# Nanobody design against a Pseudonocardia STAS domain-containing protein

The target is a STAS domain-containing protein from Pseudonocardia: MGETTIRKENATNRSRVRTDRPREDVLRVRVDGELDAAAGASLLRQADAHLAVAGAGWSRVRHVLVDLGTGFTARGAWALHDLRHVARNRGLDVRLIGAARVAPRTVPGVRAVLHGMRNHPDLDSALAELPPSVVVAA

The starting nanobody, numbered sequentially, is: QVQLVESGGGLVQPRGSLRLSCAASGFTFGLRLMSWYRQAPGKEREMVSTIYLRFGDTNYSDSVKGRFTISRDNAKNTVYLHMNSLKPEDTAVYYCNAFRFGIGPWGQGTQVTVSS

Backbone model:
Amino acid sequence: MGETTIRKENATNRSRVRTDRPREDVLRVRVDGELDAAAGASLLRQADAHLAVAGAGWSRVRHVLVDLGTGFTARGAWALHDLRHVARNRGLDVRLIGAARVAPRTVPGVRAVLHGMRNHPDLDSALAELPPSVVVAA
Amino acid sequence: QVQLVESGGGLVQPRGSLRLSCAASGFTFGLRLMSWYRQAPGKEREMVSTIYLRFGDTNYSDSVKGRFTISRDNAKNTVYLHMNSLKPEDTAVYYCNAFRFGIGPWGQGTQVTVSS
Repeated sequence: MGETTIRKENATNRSRVRTDRPREDVLRVRVDGELDAAAGASLLRQADAHLAVAGAGWSRVRHVLVDLGTGFTARGAWALHDLRHVARNRGLDVRLIGAARVAPRTVPGVRAVLHGMRNHPDLDSALAELPPSVVVAA
Repeated sequence: QVQLVESGGGLVQPRGSLRLSCAASGFTFGLRLMSWYRQAPGKEREMVSTIYLRFGDTNYSDSVKGRFTISRDNAKNTVYLHMNSLKPEDTAVYYCNAFRFGIGPWGQGTQVTVSS
């Protein structure tokens, strides 16, 4: 179940990017259609807003799964790079769902931007590979 | 460390205009996204506008689309919110924020009051 605050923000800004929480330490960011620069901006904003819990603290999230839609442009791929960069500085793990489905149309330079990102065919495969959820004392 | 300071708020008449500024200082390398949020009394903080600094793509909430414009002046490390056709329901404290996953507190913001 997703956070109410995140869903409310999505409802006020029509967006091809939606979020939910398939596990207490997992944020899934789903892209409808192609991840272009505009969807990428929305992806970055929503990830930022969702992870900014109760003011300035980190949420319980440790893993961010970006569920790709039908493809991505070069500029959309840079949004994934930027997400990973900021997430790494916060100790967050960022992974892809469905990258193999869309990757054949990606030029070599754009593919290099995504190099090193863990990819999974579906949500269940991703969840199975993650370490068990750790209960965090407040 | 990046510091963001909001300014430019004030009291304006309905249908008036105002320009808010968000000045970034300190280590501004690596900023990717800057957003304006607002919070009216008794309401939750809501997104107003966002700019993806790498490519300049912008997003707006439906309530401000067509009336507000976000822009950037790279030379001054400043992001602006140009507000036109202001309405009483735009009355709020306006905050800017960078893509930081909630690290650090919100600033003081800048008050915008549109008289009814």

All structures and outcomes here are computed predictions, untested by experiment.

## CDR3 and CDR2 against the target helices

Step 1 makes F101V in the binder's CDR3, and the design ranks far lower than its parent, the starting nanobody. F101 lies against target A47, L51, L83, V86, A87 and R90, and its backbone hydrogen-bonds to target D48. The variant cannot be placed reliably, so whether valine's shorter reach or its branching matters is unclear.

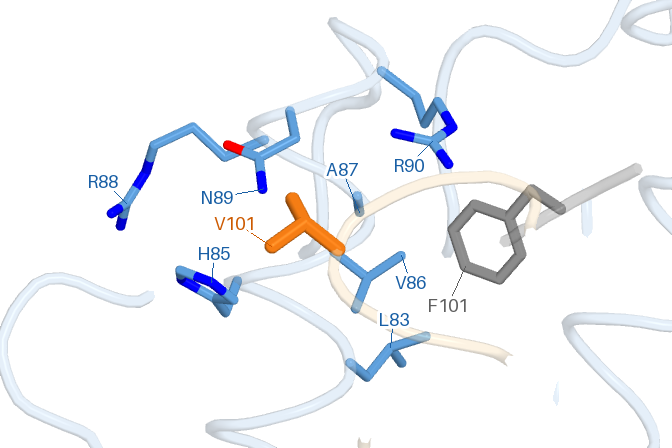
F101V overlaid on the parent's pose, with the old side chain gray, the new one orange and target residues, including L83, V86 and R90, blue. The close-ups each come from a single predicted structure, whose polar contacts are dashed; the text counts only contacts that most of the models share.

Step 2, F55N+D57N in CDR2, is predicted to bind far worse. In the parent, F55 rests on target R75 and W78, while D57 meets target A37 and A38. Two asparagines remove both a ring and a charge, and no dependable binding mode remains. Either change could be responsible.

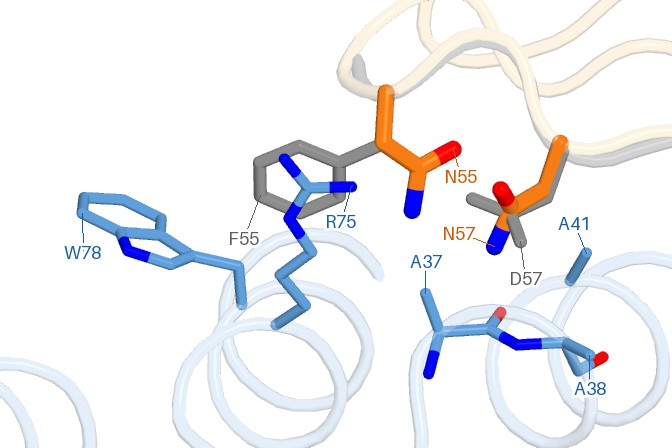
F55N+D57N overlaid on the parent's pose, near target A37, A38, R75 and W78.

Step 3 pairs R54I+I103E, in CDR2 and CDR3, and ranks far lower. Isoleucine cannot keep R54's salt bridge to target D82, and glutamate replaces a hydrophobic contact with target R90. Although glutamate could in principle pair with that arginine, no convincing complex emerges.

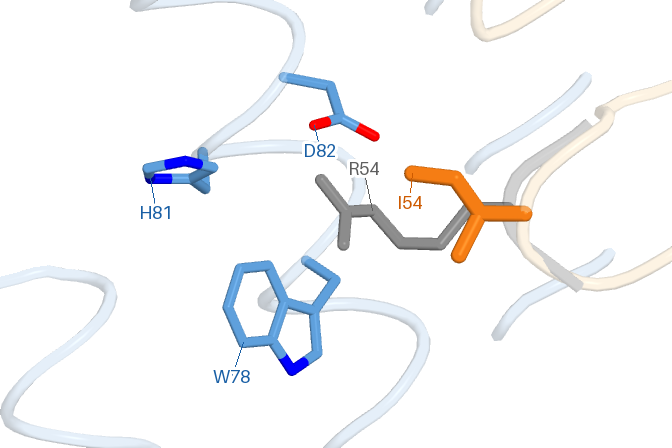
R54I overlaid on the parent's pose, near target W78, H81 and D82.

## CDR1 and its neighbours

With R32G in CDR1, step 4 ranks higher. The arginine's salt bridge to target D82 gives way to a hydrogen bond from the glycine backbone. Binder L31 gains contact with target H85, and binder N59 meets target R45 as binder M47 leaves it. Since binder R54 already pairs with D82, a second arginine may be dispensable, and removing it may let the loop settle closer. This design becomes the parent.

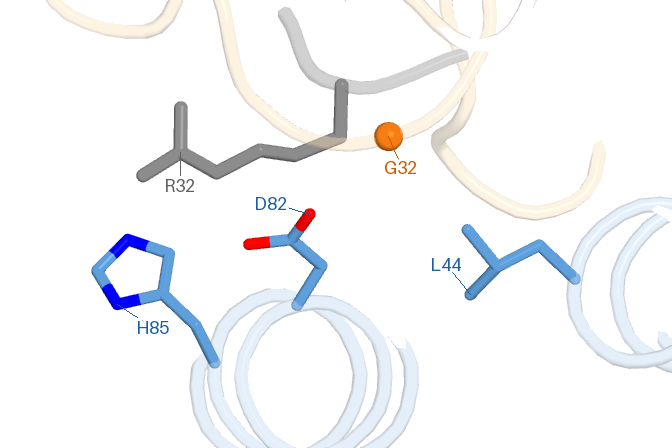
R32G beside target L44, D82 and H85.

Predicted binding is far worse in step 5, L33F+T50H. L33 in CDR1 sits against target L44 and R45, while T50 in CDR2 only grazes R45. Both replacements are larger and may crowd this helix, though the variant's placement is too uncertain to tell.

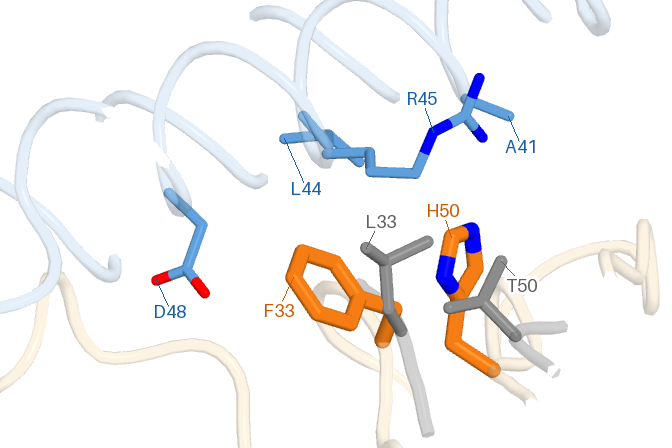
L33F+T50H beside target A41, L44, R45 and D48.

## Aromatic residues between the helices

Step 6, F99H in CDR3, ranks lower. F99 spans two target helices, touching L44 and D48 on one and L83 and V86 on the other. Histidine keeps only D48, and its new hydrogen bond there apparently does not repay the lost hydrophobic contacts.

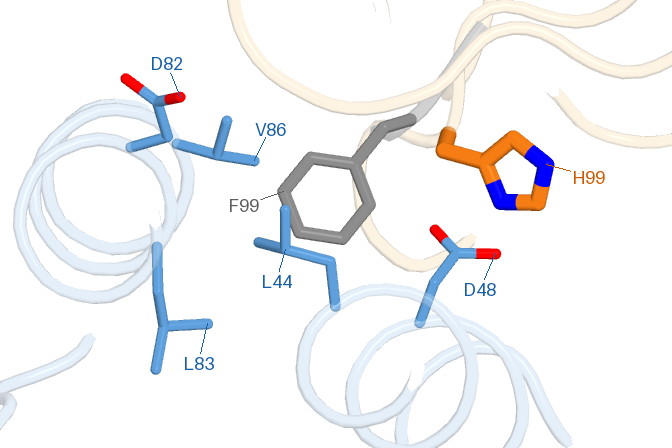
F99H among target L44, D48, L83 and V86.

Step 7 tries F99W and ranks far lower. Tryptophan also keeps only target D48, and binder F101 loses target L83. As both a more polar ring and a larger one give up the same contacts, this site seems to suit phenylalanine's size and nonpolar character.

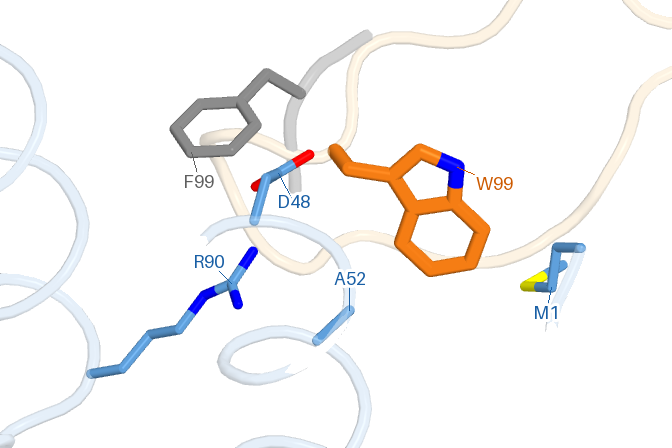
F99W near target D48, A52 and R90, with the parent overlaid on the new pose.

In step 8, Y52T+R54N in CDR2 is predicted to bind far worse. Y52 nestles against target A41, L44 and A79, hydrogen-bonding to D82 and to the backbone of W78 and A79. R54 adds contact with W78 and the salt bridge to D82. The shorter replacements probably cannot span this network, and the variant finds no trustworthy position.

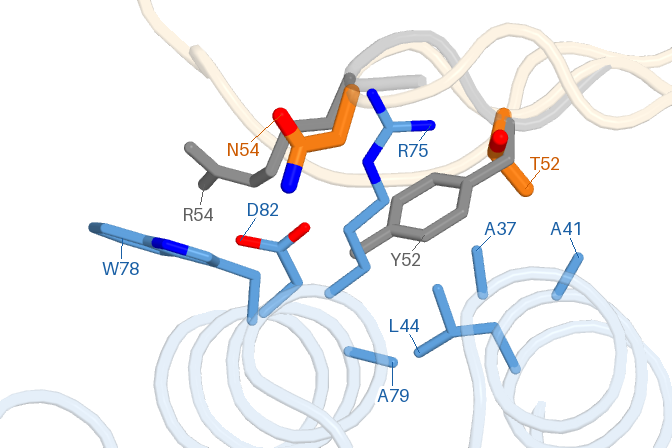
Y52T+R54N overlaid on the parent's pose, near target A41, L44, W78, A79 and D82.

## CDR3 around target D48 and R90

Step 9 trims CDR3 with R100A+I103G and ranks far lower. The parent's R100 hydrogen-bonds through its backbone to target R90, and I103 touches target W58 and R90. Alanine could retain a backbone bond, so lost packing or a looser loop may explain the drop, but the modelled complex is too uncertain to show which.

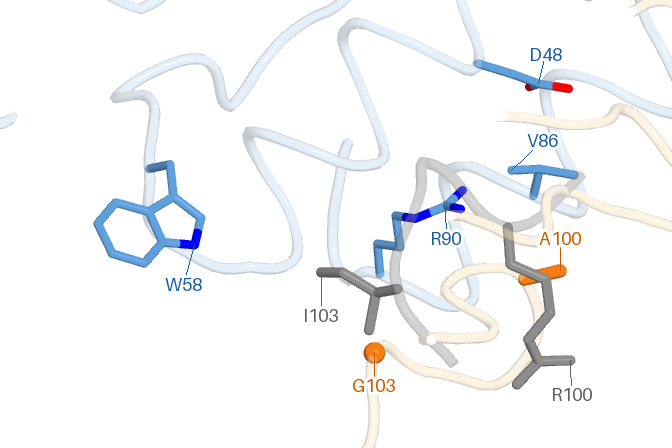
R100A+I103G near target D48, W58, V86 and R90.

Step 10, F101G, ranks about level with the parent and is not carried forward. All the ring's contacts disappear, but the backbone hydrogen bond to target D48 survives as the binder shifts. Binder F99 trades target L83 for L51 and gains a backbone bond to R90. Binder R100 moves its backbone bond from R90 to D48, and I103 leaves R90. Glycine's flexibility may permit a compensating arrangement that the branched valine of step 1 cannot adopt.

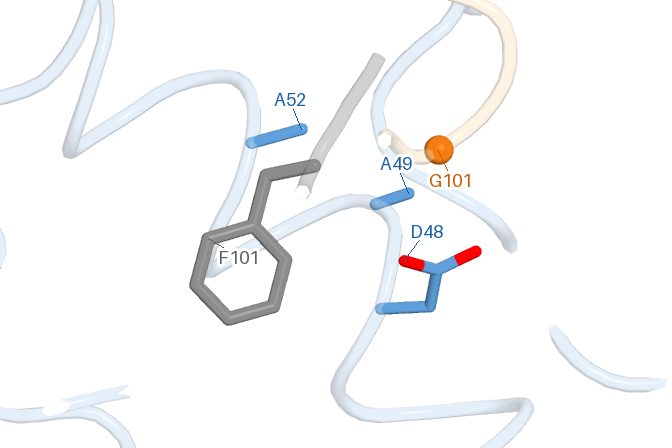
F101G near target D48, A49 and A52, with the parent overlaid on the new pose.

## The flanks of CDR2

Step 11 combines F55M+I103T, and predicted binding is far worse. Methionine lacks the flat ring that F55 sets against target R75 and W78. In CDR3, threonine offers target W58 and R90 less hydrophobic surface. With no reliable structure for the variant, neither mutation can be singled out.

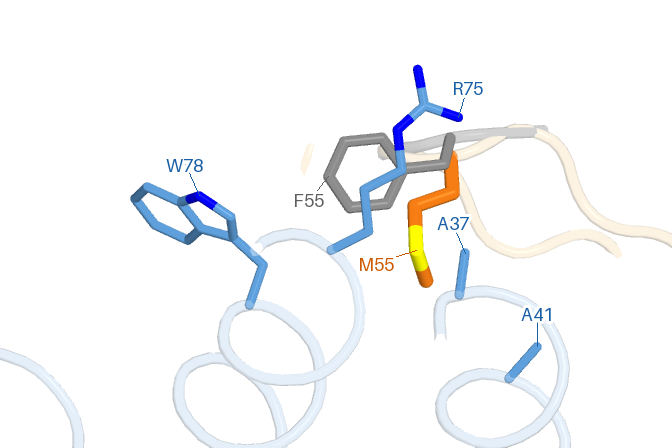
F55M overlaid on the parent's pose, near target R75 and W78.

T50P, in step 12, ranks far lower. The threonine's faint contact with target R45 fades, binder M47 replaces N59 against R45, and binder R100's backbone bond switches from target R90 to D48. These modest changes hardly explain the drop. Proline may distort the strand leading into CDR2.

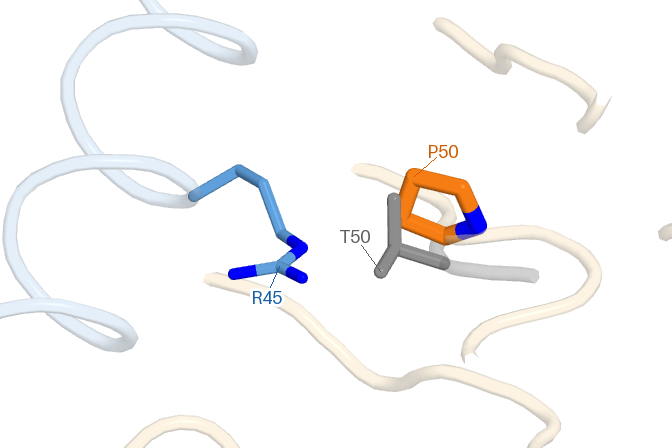
T50P beside target R45.

## The loops around target H85 and V86

Step 13, L31M+F101Y, is predicted to bind far worse. In CDR1, M31 keeps target H85 and adds D82. In CDR3, Y101 only brushes target V86 and R90, the binder shifts, and its R100 and I103 both lose R90. The tyrosine hydroxyl may be hard to bury in F101's largely nonpolar site, although neither mutation is tested alone.

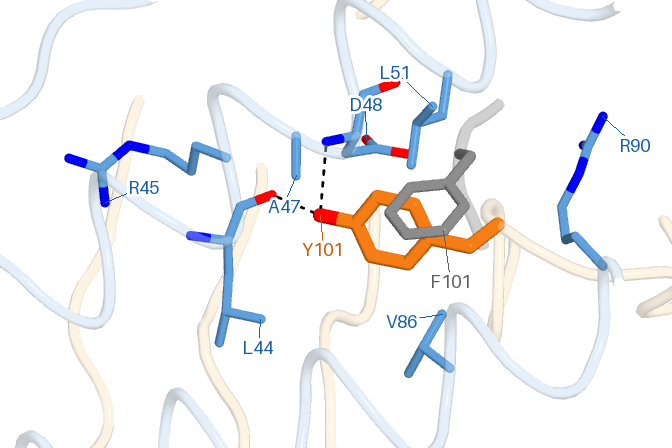
F101Y near target A47, D48, L51, V86 and R90.

Step 14 makes R100I and ranks far lower. Isoleucine touches target V86, but the backbone bond to R90 goes. The binder moves, and its F101 loses target A47 and D48, including the hydrogen bond. A branched hydrophobic side chain here may pull CDR3 out of register.

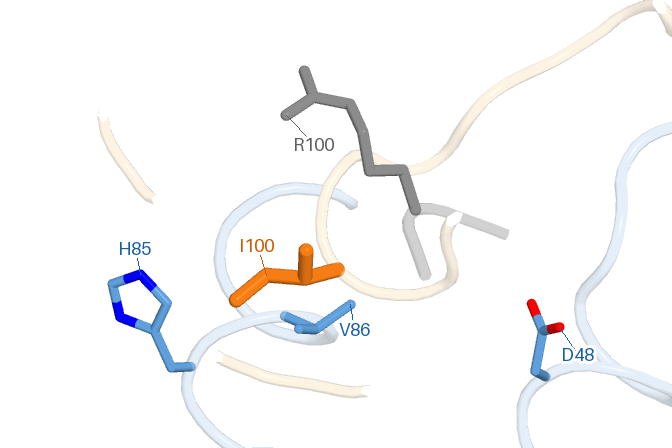
R100I beside target D48, H85 and V86.

## CDR2 near target A37 and W78

Step 15, D57E+I103L, ranks higher. Glutamate keeps the charge and adds a methylene, extending the contact from target A37 to A38 and A41 as well. In CDR3, L103 retains target R90 but not W58. The longer reach at position 57 is a plausible cause, but the gain belongs to the pair. Both mutations pass into the new parent.

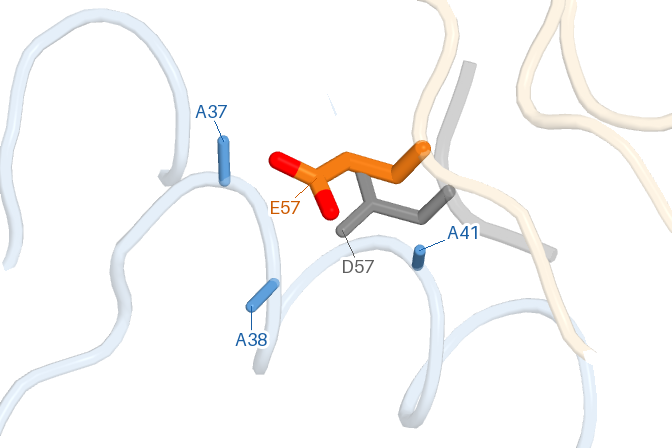
D57E beside target A37, A38 and A41.

With F55I, step 16 is predicted to bind far worse. The ring that meets target R75 and W78 is gone, and the binder can no longer be placed with confidence. Together with the paired asparagine and methionine variants, this single mutation suggests that the site needs an aromatic face beyond simple hydrophobicity.

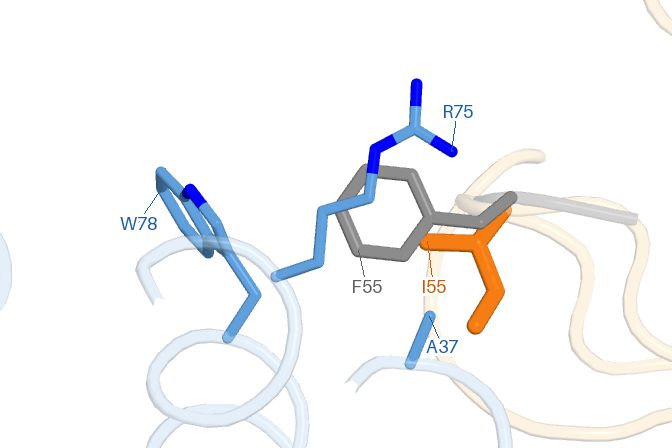
F55I overlaid on the parent's pose, near target A37, R75 and W78.

## The whole interface

The best design comes from step 15, carries R32G+D57E+I103L and ranks far higher than the start, with a confidently predicted interface: QVQLVESGGGLVQPRGSLRLSCAASGFTFGLGLMSWYRQAPGKEREMVSTIYLRFGETNYSDSVKGRFTISRDNAKNTVYLHMNSLKPEDTAVYYCNAFRFGLGPWGQGTQVTVSS

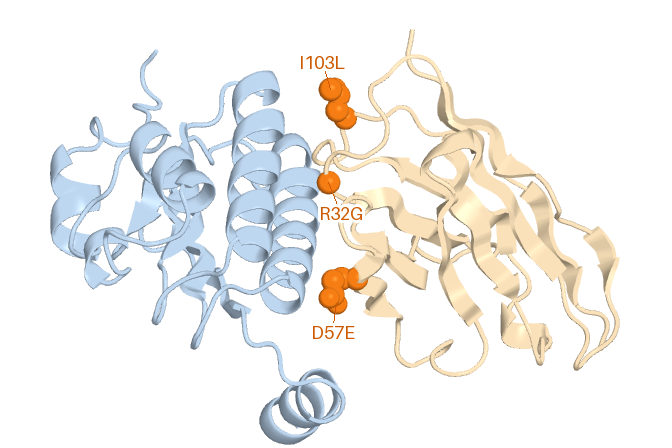
The final complex, with the target pale blue, the binder pale orange and R32G+D57E+I103L as orange spheres.

The predictions favor a binder that grips the target's helices with CDR2 and CDR3. In CDR2, they favor tyrosine at 52 for packing and hydrogen bonds, arginine at 54 for target D82, and an aromatic ring at 55 for target R75 and W78. The evidence for 52 and 54 comes from contacts and paired mutations only.

In CDR3, they favor phenylalanine at 99 across target L44, L83 and V86, arginine at 100, and backbone hydrogen bonds to target D48 and R90. Phenylalanine at 101 covers a broad hydrophobic patch, though glycine does about as well in a shifted arrangement.

Around this core, the favored choices are glycine at binder position 32 and glutamate at 57 together with leucine at 103. The predictions argue against isoleucine at 55 or 100, valine at 101, histidine or tryptophan at 99, and proline at 50. Less directly, they discourage added bulk at 33 and 50, tyrosine at 101, and small or polar residues at 103.